# Side-chain replacements in a nanobody designed against a Rhodobacterales secreted protein

The target is a secreted protein from Rhodobacterales, possibly a single domain of it: MPQFHRTAAAFLAAATIAAASPAIGFAGELAEGDQVIELQEWRQMTEGRTVHYSLAGRHWGREYFHADRDSATFVSADGDCVTAPWVYADGVFCFSYTGMDCFRHVRRGDMLLALPLGDGAEQVIERITTEPLSCEPPLSS

The starting nanobody (VHH), numbered sequentially like the target, is: DVQLVESGGGLVQPGGSLRLSCAASESIPSDIVMAWYRQGPGEQRELVAVIKSGIIPMYADSVKGRFTISRDNAKNMVYLLMSNLRPEDTAVYYCNRFLGTPWGQGTQVTVSS

This is the structural model for those sequences.
Amino acid sequence: MPQFHRTAAAFLAAATIAAASPAIGFAGELAEGDQVIELQEWRQMTEGRTVHYSLAGRHWGREYFHADRDSATFVSADGDCVTAPWVYADGVFCFSYTGMDCFRHVRRGDMLLALPLGDGAEQVIERITTEPLSCEPPLSS
Amino acid sequence: DVQLVESGGGLVQPGGSLRLSCAASESIPSDIVMAWYRQGPGEQRELVAVIKSGIIPMYADSVKGRFTISRDNAKNMVYLLMSNLRPEDTAVYYCNRFLGTPWGQGTQVTVSS
Repeated sequence: MPQFHRTAAAFLAAATIAAASPAIGFAGELAEGDQVIELQEWRQMTEGRTVHYSLAGRHWGREYFHADRDSATFVSADGDCVTAPWVYADGVFCFSYTGMDCFRHVRRGDMLLALPLGDGAEQVIERITTEPLSCEPPLSS
Repeated sequence: DVQLVESGGGLVQPGGSLRLSCAASESIPSDIVMAWYRQGPGEQRELVAVIKSGIIPMYADSVKGRFTISRDNAKNMVYLLMSNLRPEDTAVYYCNRFLGTPWGQGTQVTVSS
């Protein structure tokens, strides 16, 4: 999930829950009780499927995880589209969308979340569906 | 216990090129993600590039198109080819497993006219 440039006000103060692992400048904020989704479980949930994200209750984007390679296609709510590879280590997924965007995926109660390691807001995974995504333009004829 | 040693840094003019090397004391499994990081003066260490066998390498936006990470499994080597260098690329460069510790000594790259 890329971190597109946003003018969202930096409201918060956050500051209270320090359950982060010793990260190299990439600290994801884990809340008490968060269950990190590791590679095998994530693949079982998402291979060949499209993950739908919201931010603060609004549609943020969709991300299709290709079944035959470690890559994903992201389409933002604004219609921006990018396909990029991803890599995984130690509970962290990094995507080469606009730069290098890294996330932990967690279960928090009944919710599924993508937690960015750098700046950015957590995103809610609303649903996972089967339609693929592509950035290729349709055939013109 | 794999040891990683960075080398190949030096002083170079803007627009120049350098190739950094990362020598591993033993083979690096193909499923291990390897990375180059850098830390400029007064800056936090930042991820520059990652490579995993069978996957197209990934780059930080600031170096994309100028730097190339590669891996030679037969020689237990990871490389970072840096082209069109700029003064802002001045940093100590580190090789490690992605998200790995501890850090080696790194290799200094200085881009200055």

All structures, and every gain, loss or tie described here, come from computation rather than measurement.

Variant 1. The starting nanobody, the initial reference, receives V to E at position 33 (CDR1), Y to G at position 59 (CDR2) and L to R at position 99 (CDR3). It has no reliable modelled placement on the target, so the old residues have no assignable contacts. The variant is predicted to bind worse. It also lacks a reliable placement, and no single replacement can be blamed.

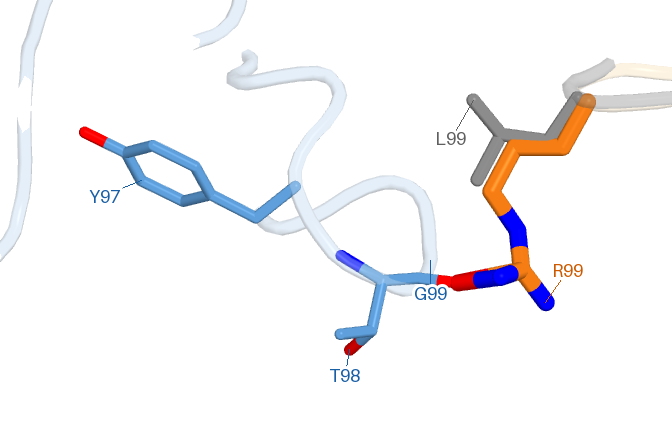
L to R at position 99 near target Y97, T98 and G99, with the old binder overlaid on the new pose, the old side chain gray, the new one orange and target residues blue. Only one of the repeated predictions is pictured each time, with dashes for its possible hydrogen bonds; a bond that most other predictions lack is treated as absent in the text.

Variant 2. The replacement is F to Y at position 98, a CDR3 site with no established partner. Predicted affinity falls. Tyrosine adds a hydroxyl to the ring, but the binding mode remains too uncertain to show why that matters.

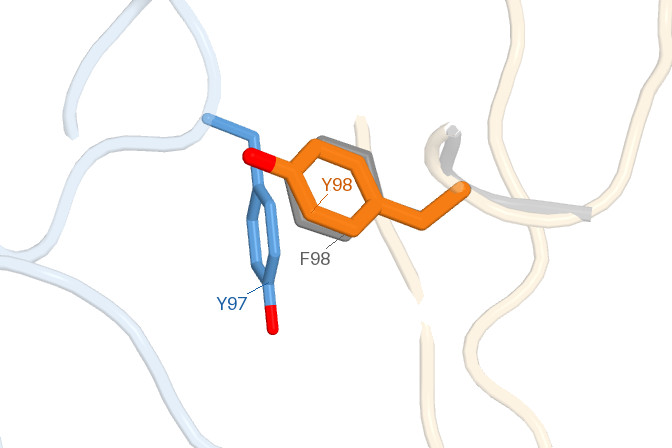
F to Y at position 98 near target Y97, with the old binder overlaid on the new pose.

Variant 3. CDR2 receives M to N at position 58, where the methionine's contacts are undefined. This is predicted to be harmful. Asparagine is shorter and more polar, so a loss of hydrophobic surface is conceivable, although no dependable complex supports that reading.

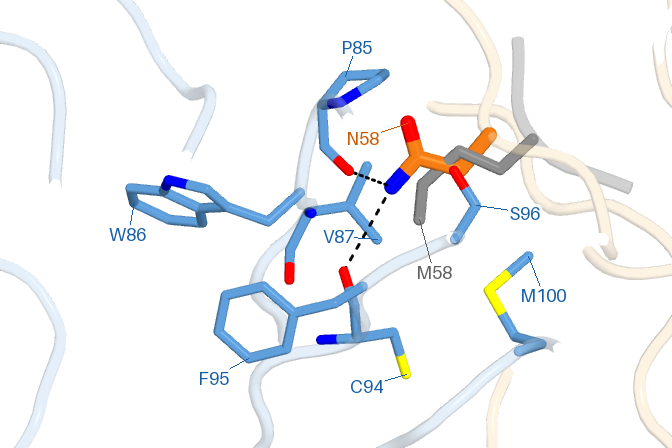
M to N at position 58, with target P85, W86, V87, C94, F95, S96 and M100.

Variant 4. Also in CDR2, K to N at position 52 replaces a lysine with no known partner. The variant scores below the reference. It gives up a long, positively charged side chain, but there are no trustworthy contacts to explain the result.

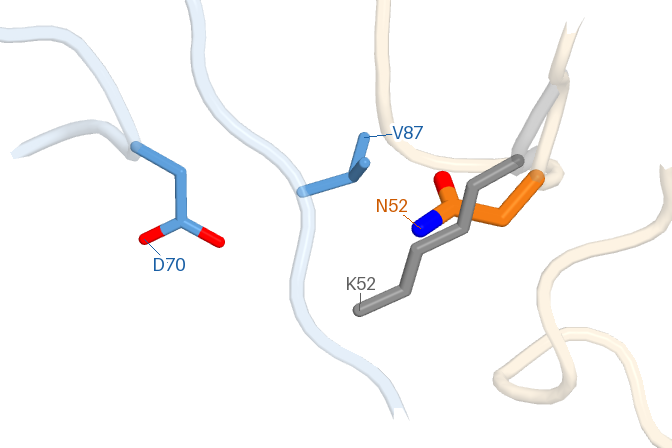
K to N at position 52, with target D70 and V87.

Variant 5. The still unplaced CDR2 methionine is changed again, by M to Y at position 58. The replacement is predicted to diminish binding. The pose stays unresolved, but a large, rigid ring evidently substitutes no better than a small amide does.

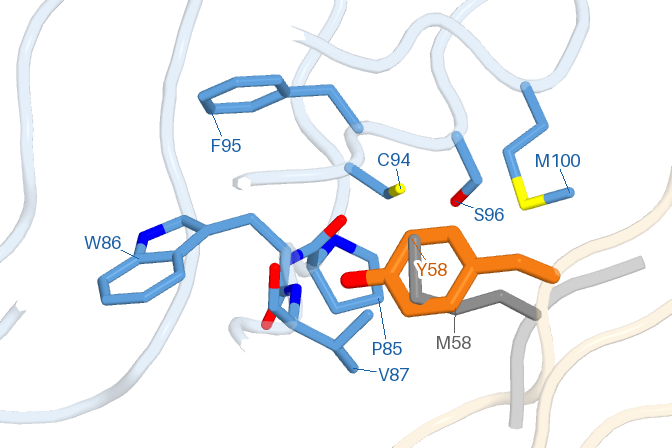
M to Y at position 58, with target P85, W86, V87, C94, F95, S96 and M100.

Variant 6. This variant combines V to Y at position 33, M to E at position 58 and L to Y at position 99, one in each CDR and none with defined contacts. It is predicted to bind worse. No credible pose emerges, and the effects of the rings and the charge cannot be separated.

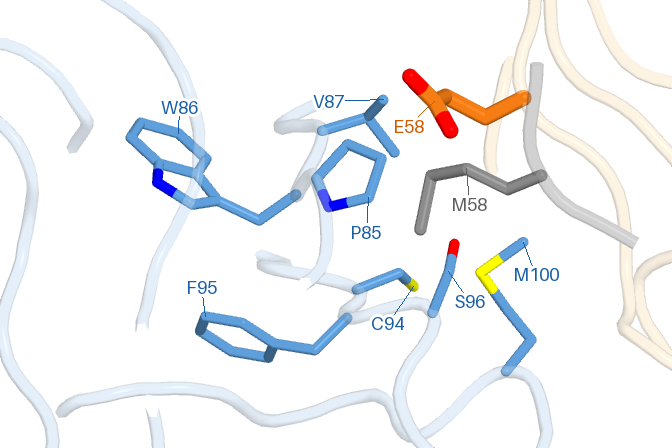
M to E at position 58, with target P85, W86, V87, C94, F95, S96 and M100.

Variant 7. K to R at position 52 keeps the positive charge at a CDR2 site that has no assigned contact. Predicted affinity rises, and the variant becomes the reference. The complex now has a credible pose, in which R52 forms a salt bridge with target D70. Arginine's reach and broad guanidinium group may make that pairing easier than it is for lysine or neutral asparagine.

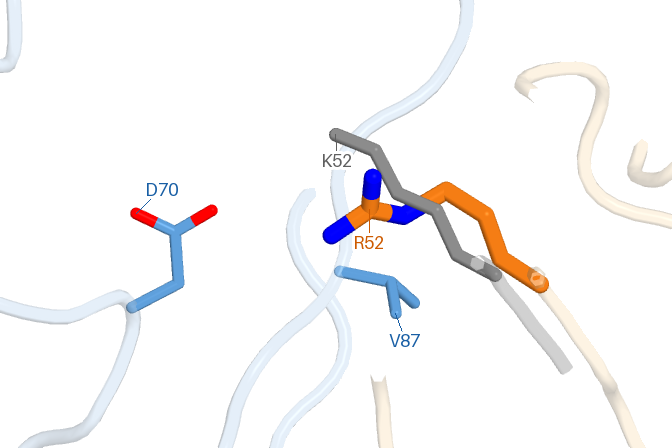
K to R at position 52, with target D70 and V87.

Variant 8. CDR2 receives V to I at position 50 and I to L at position 56, and CDR3 receives L to P at position 99. In the reference, V50 rests against target M100, I56 grazes target P85, and L99 lies against target V92. The variant is predicted to bind much better and becomes the reference. The nanobody shifts: I50 meets target C94 as well as M100, P99 lies against target A89, D90 and V92, and L56 has no persistent contact. Binder V33 gains target A89, while R52 loses its salt bridge. A closer fit to the largely nonpolar strands probably underlies the gain, perhaps helped by proline stiffening CDR3, but no replacement is isolated.

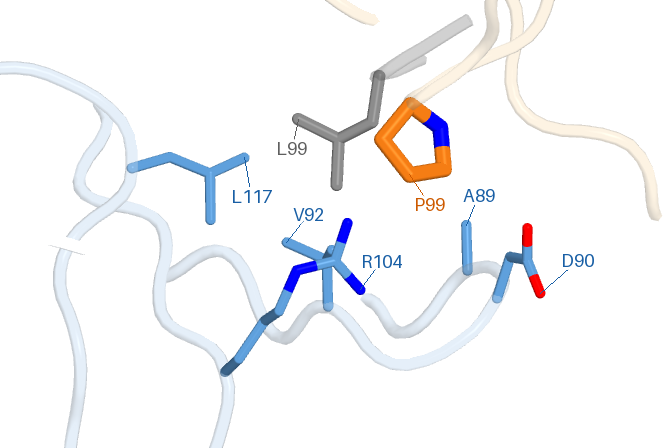
L to P at position 99, with target A89, D90, V92, R104 and L117.

Variant 9. M to V at position 58 alters a residue that now nestles among target P85, W86, V87, C94, S96 and M100. Predicted affinity falls sharply, and the pose is no longer reliable. Valine is hydrophobic but short and branched, which suggests that this site needs methionine's length and flexibility as well as its nonpolar character.

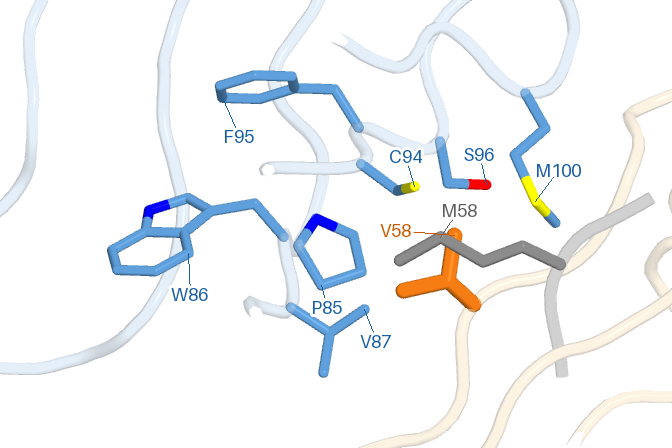
M to V at position 58, with target P85, W86, V87, C94, F95, S96 and M100.

Variant 10. In CDR3, G to D at position 100 replaces a glycine with no lasting target contact. The replacement is predicted to be helpful and is carried forward. The new aspartate lies close to target D90, a pairing of like charges that would ordinarily repel, so the contacts do not explain the gain.

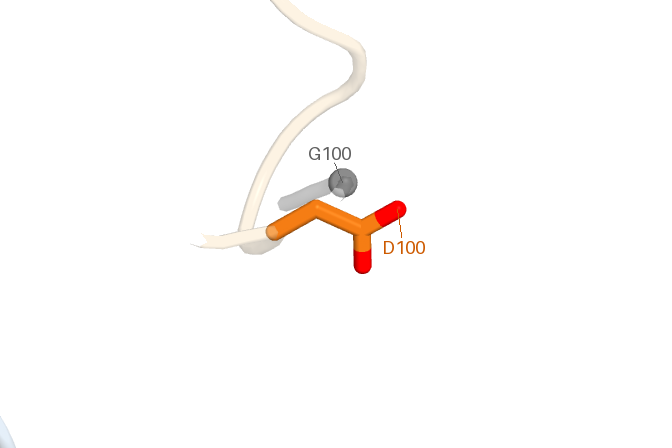
G to D at position 100, with no target residue close enough to draw.

Variant 11. The replacements are G to P at position 54 and I to D at position 55 in CDR2, with T to K at position 101 in CDR3. Of the old residues, only I55 reaches the target, brushing V87. The variant scores level with the reference and is not retained. None of the new residues holds a contact. The pose shifts, bringing binder L56 against target P85 and V87 and separating binder Y37 from target F26, changes that may offset each other.

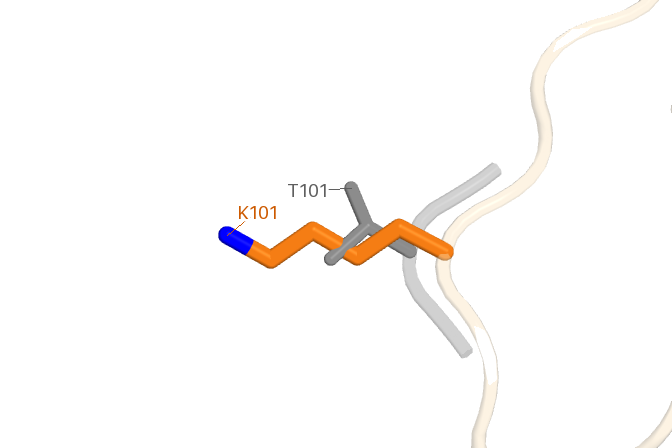
T to K at position 101, with no target residue close enough to draw.

Variant 12. M to L at position 34 in CDR1 accompanies S to N at position 53 and P to A at position 57 in CDR2. None of the old residues consistently touches the target. The set is predicted to be harmless, and the reference stands. The new residues likewise stay off the target, which probably explains the tolerance. Binder L56 again meets target P85 and V87, without a net benefit.

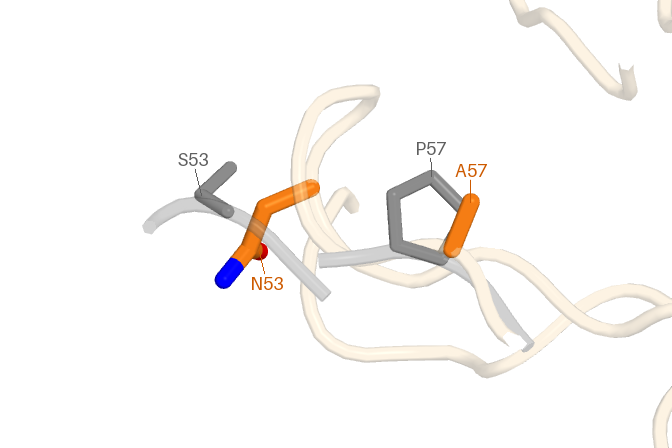
P to A at position 57 and S to N at position 53, with no target residue close enough to draw.

Variant 13. P to R at position 99 exchanges the CDR3 proline that sits against target A89, D90 and V92. The variant is predicted to bind far worse and has no dependable pose. Although arginine could in principle pair with target D90, the site seems to favor a compact nonpolar residue, and the loop may also rely on proline's rigidity.

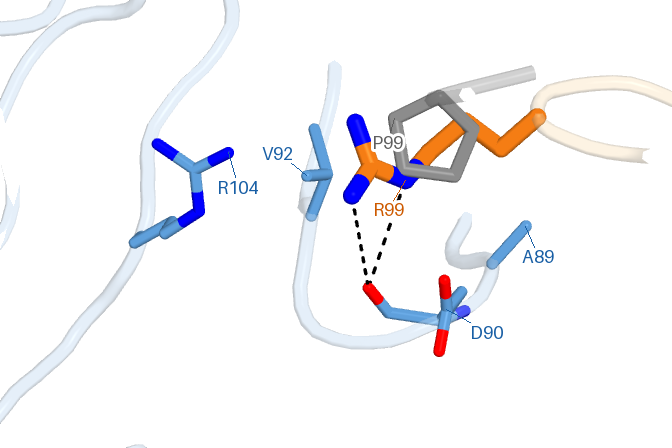
P to R at position 99, with target A89, D90, V92 and R104.

Variant 14. F to A at position 98 removes a CDR3 ring that lies on target A89, V92, C94 and L117. This is predicted to diminish binding greatly, and the model no longer settles on a placement. A methyl group probably cannot cover this hydrophobic patch. Tyrosine's earlier result, though obtained without a reliable pose, hints that the ring should also be free of polar groups.

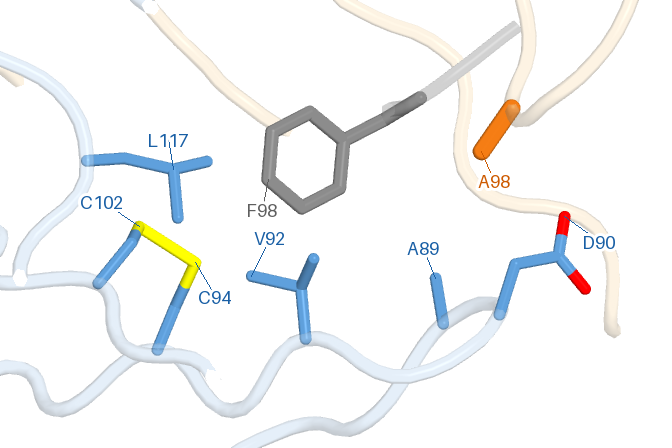
F to A at position 98 overlaid on the reference pose, with target A89, D90, V92, C94, C102 and L117.

Variant 15. T to K at position 101 is now made alone, at a CDR3 site without a stable partner. Predicted affinity is essentially unchanged, and the reference stays. Lysine finds no partner either, consistent with a position outside the interface.

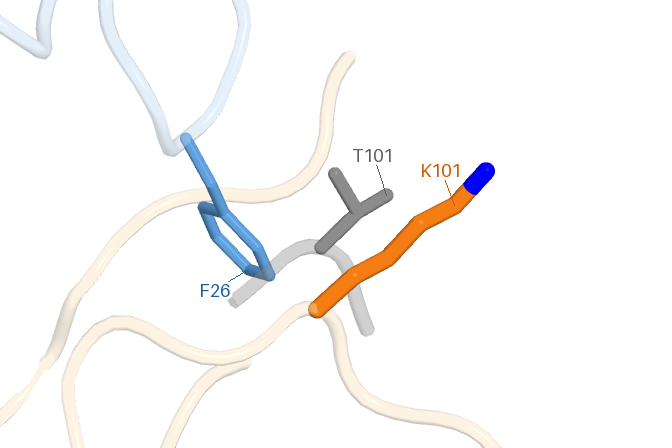
T to K at position 101, with target F26.

Variant 16. I to D at position 55, also made alone, replaces the CDR2 residue that skims target V87. It is predicted to be harmless and is not adopted. D55 makes no lasting contact, binder L56 gains target P85, and binder R97 loses a salt bridge with target D90. The isoleucine's light touch appears dispensable.

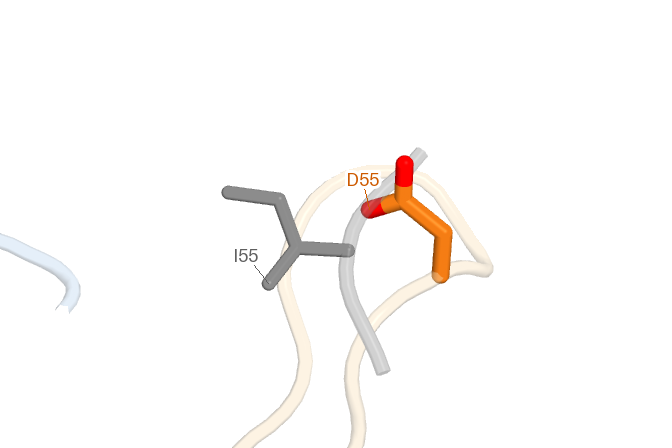
I to D at position 55, with the old binder overlaid on the new pose and no target residue close enough to draw.

Variant 17. CDR2 receives R to K at position 52, I to D at position 55 and P to A at position 57. Beforehand, R52 lightly touches target V87 and Y88, I55 brushes target V87, and P57 has no regular contact. The combination is predicted to boost binding and becomes the reference. K52 only grazes target V87, and D55 and A57 hold no contacts. The pose shifts so that binder L56 lies against target P85 and V87 and binder M58 gains target F95, while binder R97 loses its bridge to target D90. Better seating of CDR2 may be responsible, although no single replacement can be credited. Arginine's earlier advantage at position 52 may have depended on the salt bridge lost in variant 8.

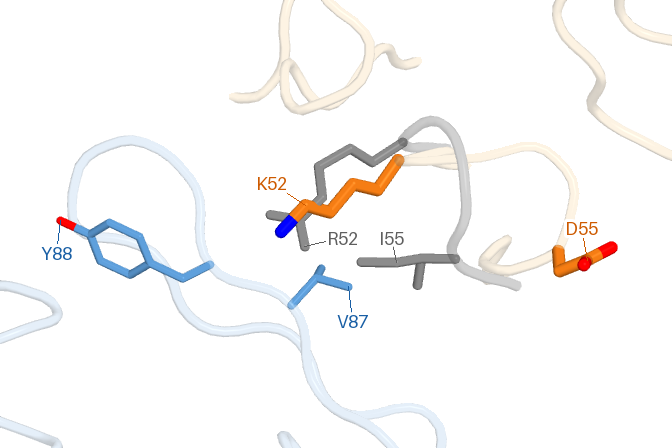
R to K at position 52 and I to D at position 55, with target V87 and Y88.

Variant 18. M to G at position 58 removes the CDR2 side chain lodged among target W86, V87, C94, F95, S96 and M100. The variant scores far below the reference and has no reliable pose. Glycine presumably leaves this site empty and may also loosen the loop.

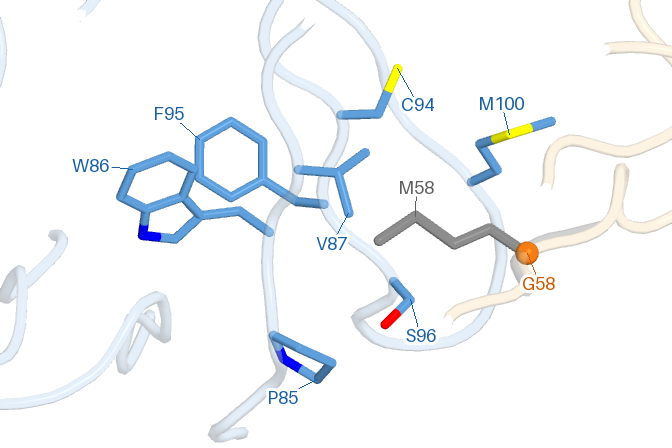
M to G at position 58 overlaid on the reference pose, with target P85, W86, V87, C94, F95, S96 and M100.

The best design is variant 17, which has a confidently modelled interface and is predicted to bind far better than the start. It carries I50, D55, L56, A57, P99 and D100, with the original K52 restored: DVQLVESGGGLVQPGGSLRLSCAASESIPSDIVMAWYRQGPGEQRELVAIIKSGDLAMYADSVKGRFTISRDNAKNMVYLLMSNLRPEDTAVYYCNRFPDTPWGQGTQVTVSS

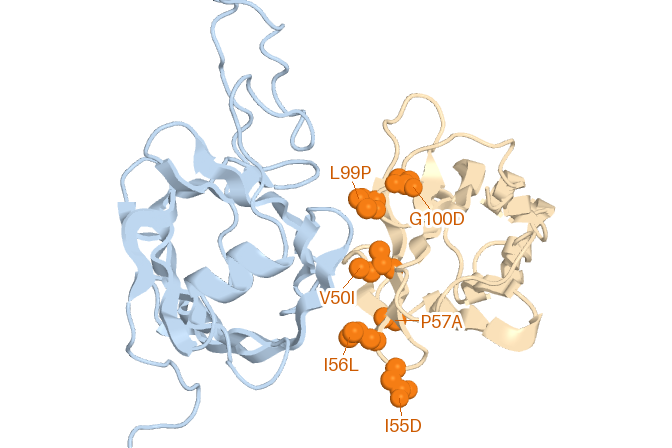
The whole final complex, with the target pale blue, the binder pale orange and side chains that differ from the start shown as orange spheres.

The predictions favor a binder that covers the target's largely hydrophobic strands, around V87, A89, V92 and C94, and the adjoining loop residues M100 and L117. Binder position 58 is best served by long, flexible, nonpolar methionine, position 98 by phenylalanine, and position 99 by compact proline. Aliphatic binder residues V33, L47, I50 and L56 extend this surface. Hydrogen bonds complete it, joining the backbones of binder Y59 and target M100, and binder K64 to the backbone of target T98.

Aspartate at binder position 100 is favored over glycine for reasons the contacts leave open. Positions 55 and 101 tolerate charge, and the salt bridges from binder positions 52 and 97 appear dispensable. The changes to avoid, on these predictions, are a shorter, polar or aromatic residue at position 58, loss or hydroxylation of the ring at position 98, and a long, charged side chain at position 99.